Fitting a nanobody to a mixed charged and nonpolar surface

A site that mixes charged side chains, exposed loop backbone and nonpolar patches poses a chemical problem: a binder must cover the nonpolar surface while compensating the polar groups it takes out of water. The target here, a methylated-DNA-[protein]-cysteine S-methyltransferase DNA binding domain-containing protein from Candidatus Roizmanbacteria, presents such a site to a 116-residue nanobody. All structures and binding effects described are predicted by computation, not measured in a laboratory.

Target sequence: MKNEKEVEKQLLKLLEHIPKGKVTTYKILAEELNINNARFVGKMLHKNERPDMFPCHRVVRSDGSIAEGYAFGGRAAQIVLLKKEGVPFKASRVDISKALCILKHY

Starting nanobody: EVKLVESGGGLVQPGGSLRLSCAASGSTSRFYRMGWYRQTPGKQRDLVADITSYGTIDYGDSVKGRFTISRDNTKNTVYLQMNSLKPEDTAVYYCYGILKYSNLYWGQGTQVTVSS

Computed backbone of the complex, before any changes:
Amino acid sequence: MKNEKEVEKQLLKLLEHIPKGKVTTYKILAEELNINNARFVGKMLHKNERPDMFPCHRVVRSDGSIAEGYAFGGRAAQIVLLKKEGVPFKASRVDISKALCILKHY
Amino acid sequence: EVKLVESGGGLVQPGGSLRLSCAASGSTSRFYRMGWYRQTPGKQRDLVADITSYGTIDYGDSVKGRFTISRDNTKNTVYLQMNSLKPEDTAVYYCYGILKYSNLYWGQGTQVTVSS
Repeated sequence: MKNEKEVEKQLLKLLEHIPKGKVTTYKILAEELNINNARFVGKMLHKNERPDMFPCHRVVRSDGSIAEGYAFGGRAAQIVLLKKEGVPFKASRVDISKALCILKHY
Repeated sequence: EVKLVESGGGLVQPGGSLRLSCAASGSTSRFYRMGWYRQTPGKQRDLVADITSYGTIDYGDSVKGRFTISRDNTKNTVYLQMNSLKPEDTAVYYCYGILKYSNLYWGQGTQVTVSS
């Protein structure tokens, strides 16, 4: 079983590969990290000290909804950041069909 | 109470310059991100420029090369130098700021009008 610090390091590396205009999901990150708990991914993202290097705002729920607890200004700030990057929305949700980053192609 | 107060707006002729300032009060913590959005009637707010406490800067495509954002982290103050102004830059300019583990904050806006 991987320790928490190693998993956090791997999570930050995954975040670096998510380009502007694209998103990933807590579920996909949990699968990539080989952990069963997407909530744990959210907890680790909340600890991110360098969101300018590791774009945690590009992580959303699988249905495109925005979690409440984004560490750098909450849901409102996360929406502002995604919209300024050109991430497509359908009403209040990210349009996952257009915005999802396919990590295997990078 | 955290407040953002804009200043420096006004009326200017095309080709002119203005300098906007935005000062935060009510927070001892440094803002992670500060910047400017602008809005014309009937449209959503659009990014003008923002800057992080780490020095990462983004500009809106329509202002790149003409506007310069800078910040004084010790005062939680952000500045926008606007050169080569065009009529399409006419808008209400809103300062915004993001505090870690807190909220997104908006100022009340300052009018910039570019007209002959």

Numbering is sequential along each chain and follows no antibody scheme. Replacements are always in the nanobody, whose binding loops are CDR1, CDR2 and CDR3. In the starting model, its I98 lies against target F72, A77 and L81, its D50 and D58 pair with target K84, and D58 also reaches target K20.

The first variant combines Y54F in CDR2 with K100R in CDR3, and computed binding goes up. F54 gives up a hydrogen bond to the backbone of target E49 but still rests on target R50 and D52. R100 keeps the lysine's salt bridge to target E49 and contact with F72, and adds hydrogen bonds to the target backbone at H46 and N48. Arginine's branched array of donors plausibly suits this backbone, although neither replacement is tested alone. Both are carried forward.

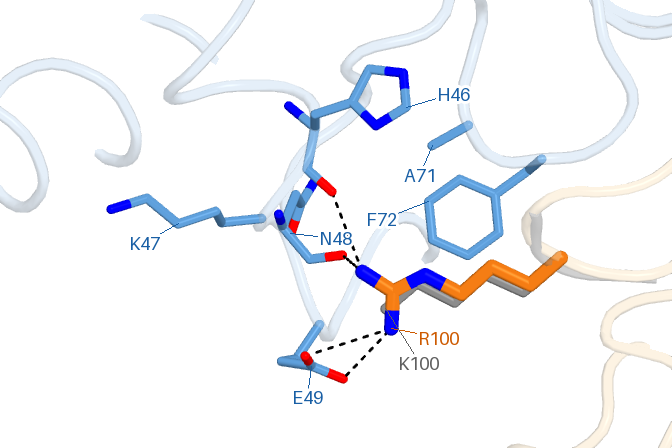
K100R beside target H46, N48, E49 and F72, with the old side chain gray, the new one orange and target residues blue. Only one of the repeated predictions is pictured each time, with dashes for its possible hydrogen bonds; the text follows the consensus of the predictions, so the two can differ.

With L99W and Y101F in CDR3, the nanobody is predicted to bind far worse than the best design so far. L99 only grazes target F72 and G73, whereas Y101 lies against target H46 and A71 and hydrogen-bonds to their backbones. The variant has no reliable modelled placement, so the cause remains open, and it is discarded.

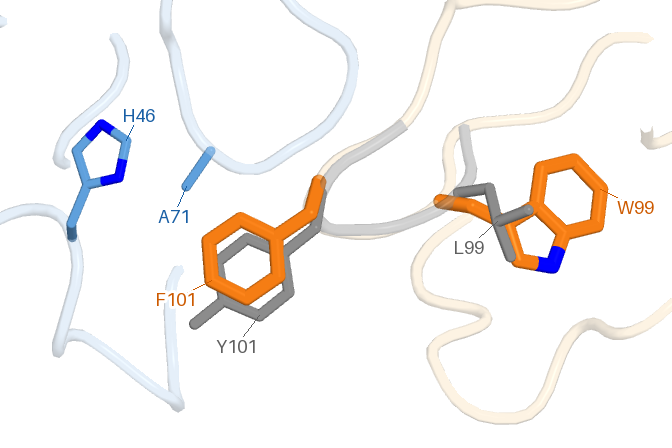
Y101F and L99W with target H46 and A71.

Pairing R100S with N103S makes a much poorer predicted binder. N103 only brushes target G73, but R100 engages target H46, N48, E49 and F72. No dependable complex emerges; a reasonable inference is that serine is too short to replace the arginine's network and lacks its charge.

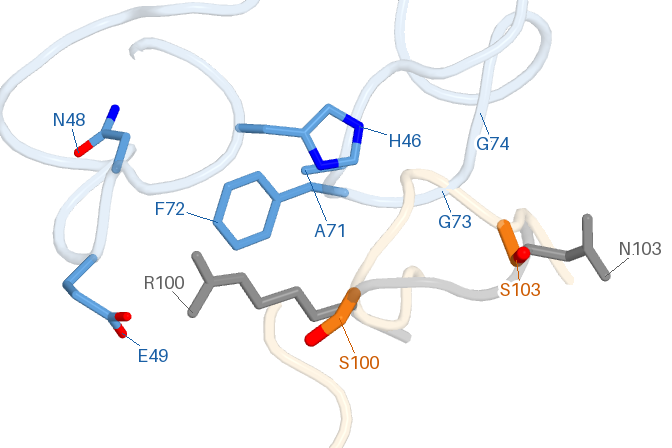
R100S and N103S laid onto the earlier design's pose, near target H46, N48, E49, F72 and G73.

Computed binding goes down sharply with I98L and S102Y. I98 sits among target F72, A77 and L81, while S102 scarcely meets target G73 and G74. Altered branching at 98 or a bulky ring at 102 could disturb the fit, but the variant's position is too uncertain to tell.

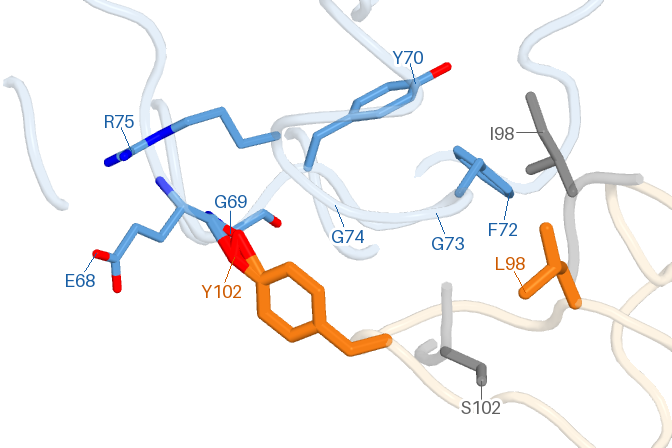
S102Y and I98L near target F72, G73, G74 and R75.

The variant carrying F54Y and L104P is predicted to bind far worse, and its new contacts cannot be assigned. Beforehand, F54 covers target R50 and D52, and L104 contacts target A76, A77 and V80 while forming a backbone hydrogen bond with G73. Because the starting design accommodates Y54, suspicion falls on proline, which restricts the backbone and has no amide hydrogen.

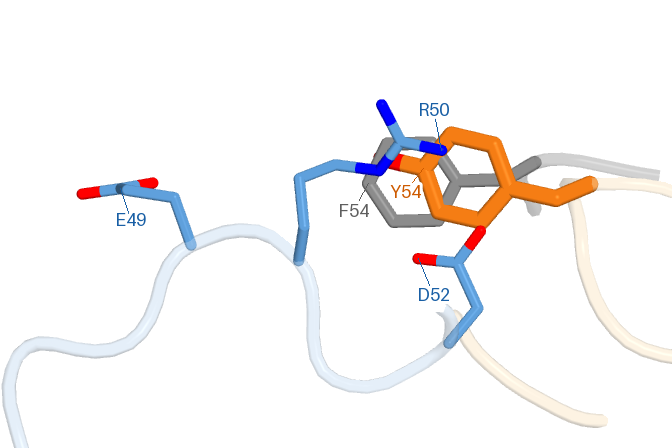
F54Y beside target E49, R50 and D52.

In CDR1, Y32W and R33L together give a better predicted binder. The larger ring of W32 retains target P51 and F72 and extends to L81. L33 only skims target L81, against which R33 rested, but it removes a positive charge close to target K84. Nanobody T56 also gains contact with target D52. Wider nonpolar coverage and reduced repulsion may both contribute, and the pair joins the best design so far.

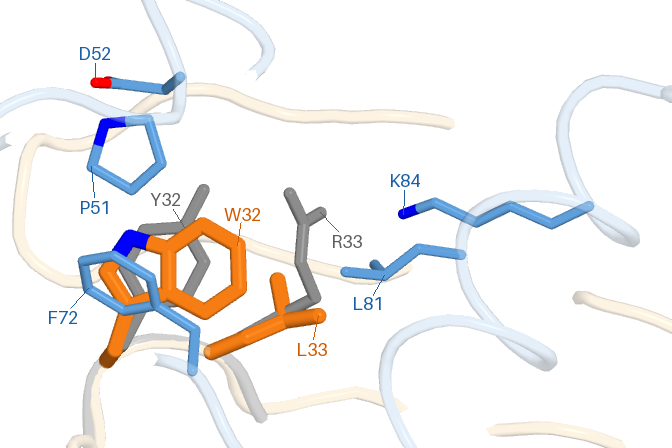
Y32W and R33L among target P51, D52, F72, L81 and K84.

Adding Y96I and S102M makes computed binding go down. Y96 lightly touches target V80 and K84, and I96 only V80; M102, like the serine, barely reaches target G73 and G74. The cost may be indirect, since nanobody I98 loses target L81 and nanobody L104 loses target A76. Neither replacement is kept.

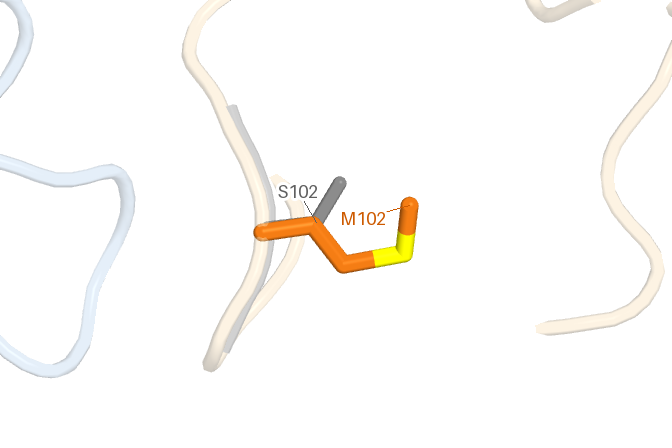
S102M, with no target residue near enough to be drawn.

D50S with R100N yields a far poorer predicted binder, for which no trustworthy pose is found. The replacements remove the charges that pair nanobody D50 with target K84 and nanobody R100 with target E49. Short neutral side chains probably cannot stand in for these salt bridges, though the two losses cannot be separated.

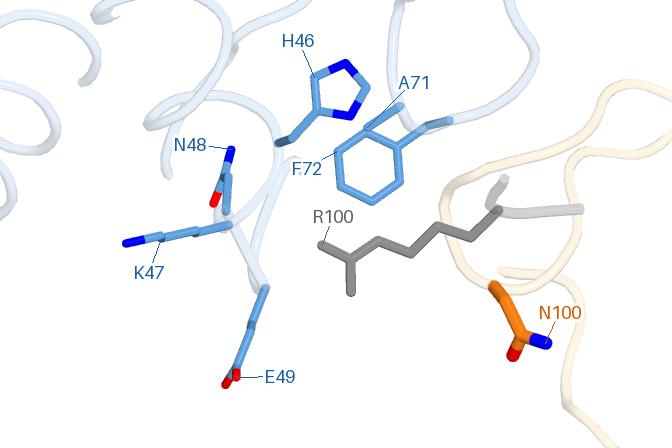
R100N near target H46, N48, E49 and F72.

When Y101W and L104G are introduced, the nanobody is predicted to bind better. W101 keeps the packing against target H46 and A71 and the backbone pairing with A71, but loses the hydrogen bond to H46. G104 surrenders the leucine's packing against target A76, A77 and V80. Elsewhere, nanobody Y37 now meets target K84, nanobody Y96 settles on target V80, and nanobody T52 hydrogen-bonds to target D52. A small repositioning may thus outweigh the local losses. This becomes the best design so far.

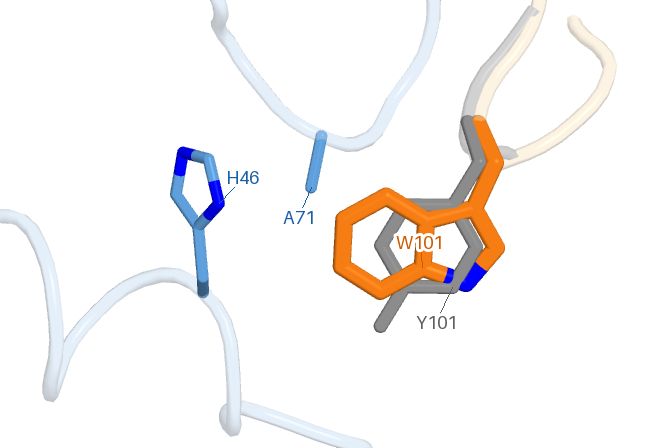
Y101W beside target H46 and A71.

Two histidine replacements, L33H and F54H, send computed binding steeply down. L33 has only marginal contact with target L81 and K84, while F54 lies on target R50 and D52. A small polar ring may serve these positions poorly, but there is no credible model of the complex to confirm it.

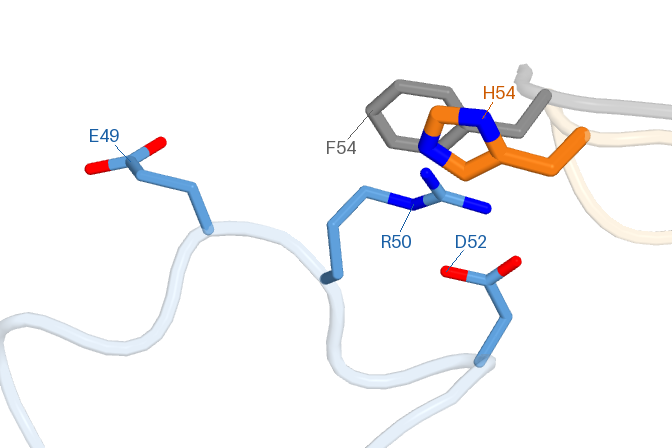
F54H with target E49, R50 and D52.

The combination of D50E and F54Y is a poorer predicted binder. E50 preserves the salt bridge to target K84 and adds packing against it. Y54, however, holds target R50 without D52, and nanobody W32 loses target L81. The longer acid or the added hydroxyl may shift the neighbouring surfaces, and both are left behind.

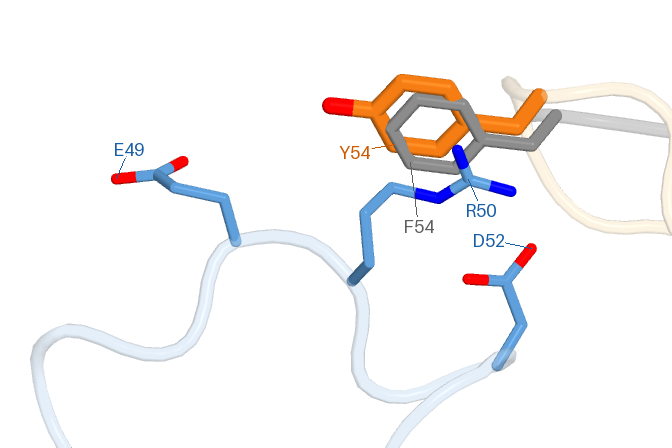
F54Y near target E49, R50 and D52.

With F54V and L99Y, computed binding goes far down, and the nanobody cannot be placed with confidence. Valine offers much less surface than the ring that spans target R50 and D52, while tyrosine adds bulk where L99 just grazes target A71, F72 and G73. Either could be responsible.

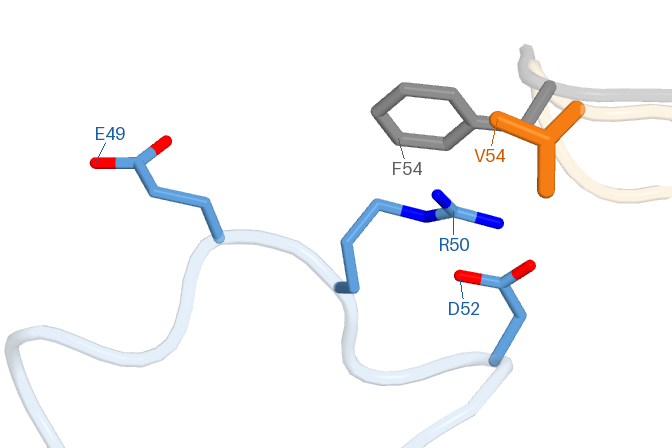
F54V alongside target E49, R50 and D52.

A variant bearing F54W and R100Q is predicted to bind much worse, with no reliable bound arrangement. Glutamine can donate hydrogen bonds but cannot reproduce the arginine's salt bridge to target E49. Tryptophan may also fit target R50 and D52 less well than phenylalanine does.

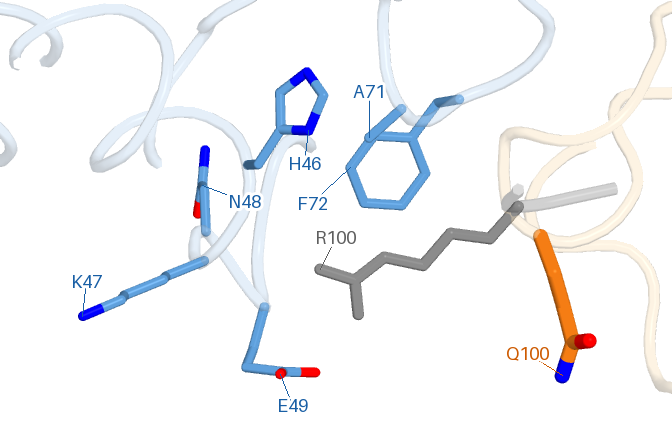
R100Q laid onto the earlier design's pose, near target H46, N48, E49 and F72.

D58E and I98V produce a far poorer predicted binder. E58 maintains the salt bridges to target K20 and K84, but V98 reaches only target F72, losing A77 and L81, and nanobody F54 loses target D52. Valine is just one carbon smaller than isoleucine, which suggests that this patch needs close filling, although the longer acid may share the blame.

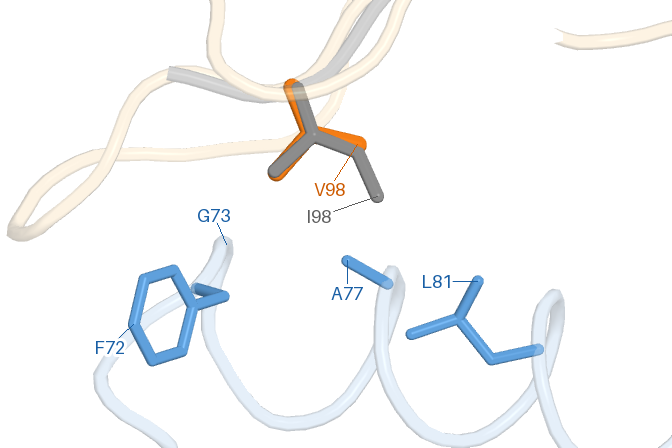
I98V among target F72, G73, A77 and L81.

Computed binding also goes down greatly when F54L accompanies I98L. The first removes the flat ring from target R50 and D52, and the second reshapes the side chain facing target F72, A77 and L81. Where the leucines would lie is uncertain, but nonpolar character alone appears insufficient.

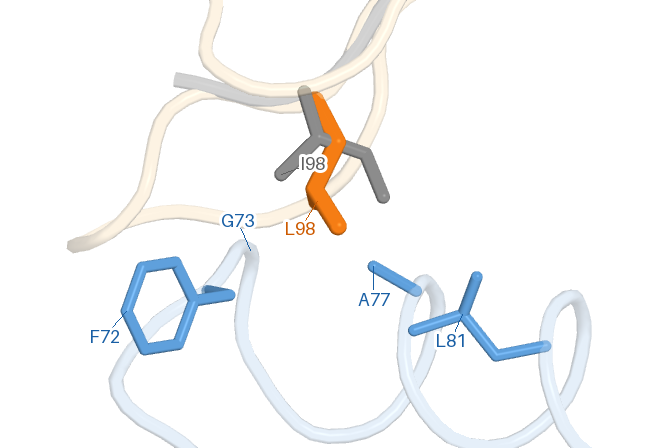
I98L laid onto the earlier design's pose, with target F72, G73, A77 and L81.

Y96H together with I98L is predicted to bind far worse. H96 still rests on target V80, whereas L98 keeps target A77 and L81 but loses F72. Nanobody W32 and G104 gain hydrogen bonds to the target backbone at F72 and G73, respectively, while nanobody T52 loses its bond to target D52. Every variant containing I98L fares badly, which points to isoleucine's shape without isolating it.

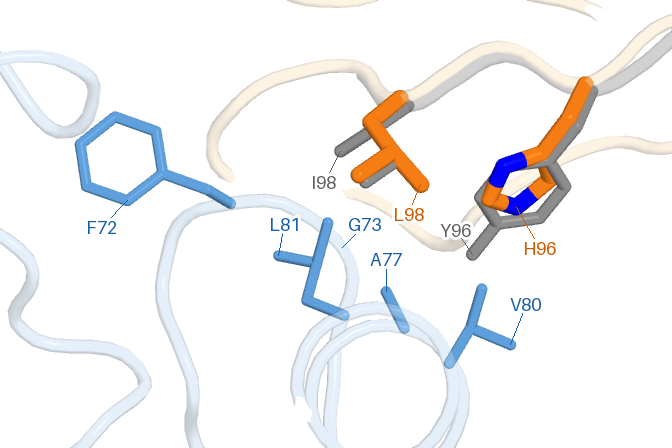
I98L and Y96H with target F72, A77, V80 and L81.

F54L combined with L99F gives a much poorer predicted binder whose placement is unresolved. It removes the aromatic ring over target R50 and D52 and introduces one where L99 hardly meets target A71, F72 and G73. The contacts do not show which matters more.

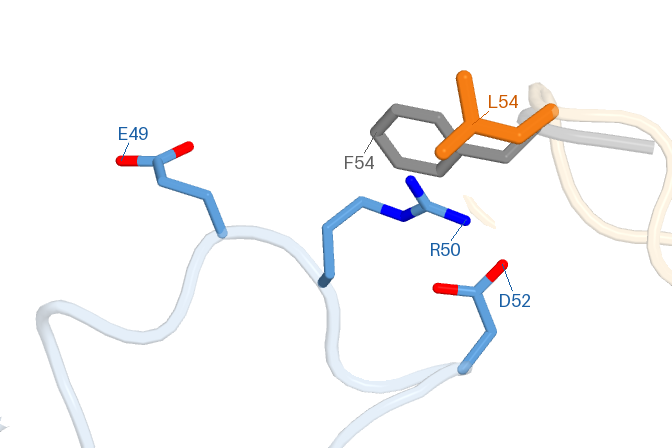
F54L laid onto the earlier design's pose, beside target E49, R50 and D52.

The best design overall carries Y32W, R33L, Y54F, K100R, Y101W and L104G. It is predicted to bind far better than the starting nanobody, and its interface is modelled with confidence.

Final nanobody: EVKLVESGGGLVQPGGSLRLSCAASGSTSRFWLMGWYRQTPGKQRDLVADITSFGTIDYGDSVKGRFTISRDNTKNTVYLQMNSLKPEDTAVYYCYGILRWSNGYWGQGTQVTVSS

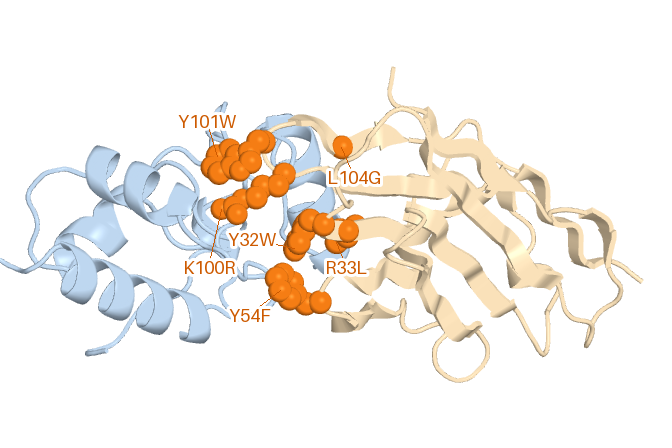
The final complex, with the target pale blue, the nanobody pale orange and side chains that differ from the start as orange spheres.

On this target, the predictions favor close nonpolar coverage bordered by complementary charges. Nanobody I98 and W32 together cover target P51, F72, A77 and L81, nanobody Y37 and Y96 cover target V80, and nanobody W101 lies against target H46 and A71. Arginine suits position 100, where it serves both target E49 and the nearby backbone. Aspartates at 50 and 58 answer the target's lysines, while F54 spans target R50 and D52, and nanobody T52 and T56 hydrogen-bond to that aspartate.

The predictions argue against resizing or rebranching I98, neutral residues at 100, substitutes for F54, aromatic rings at 99, proline at 104 and a positive charge near target K84. Because replacements come in pairs, each preference is an inference, best supported at positions 54, 98 and 100, where several variants and the modelled contacts agree.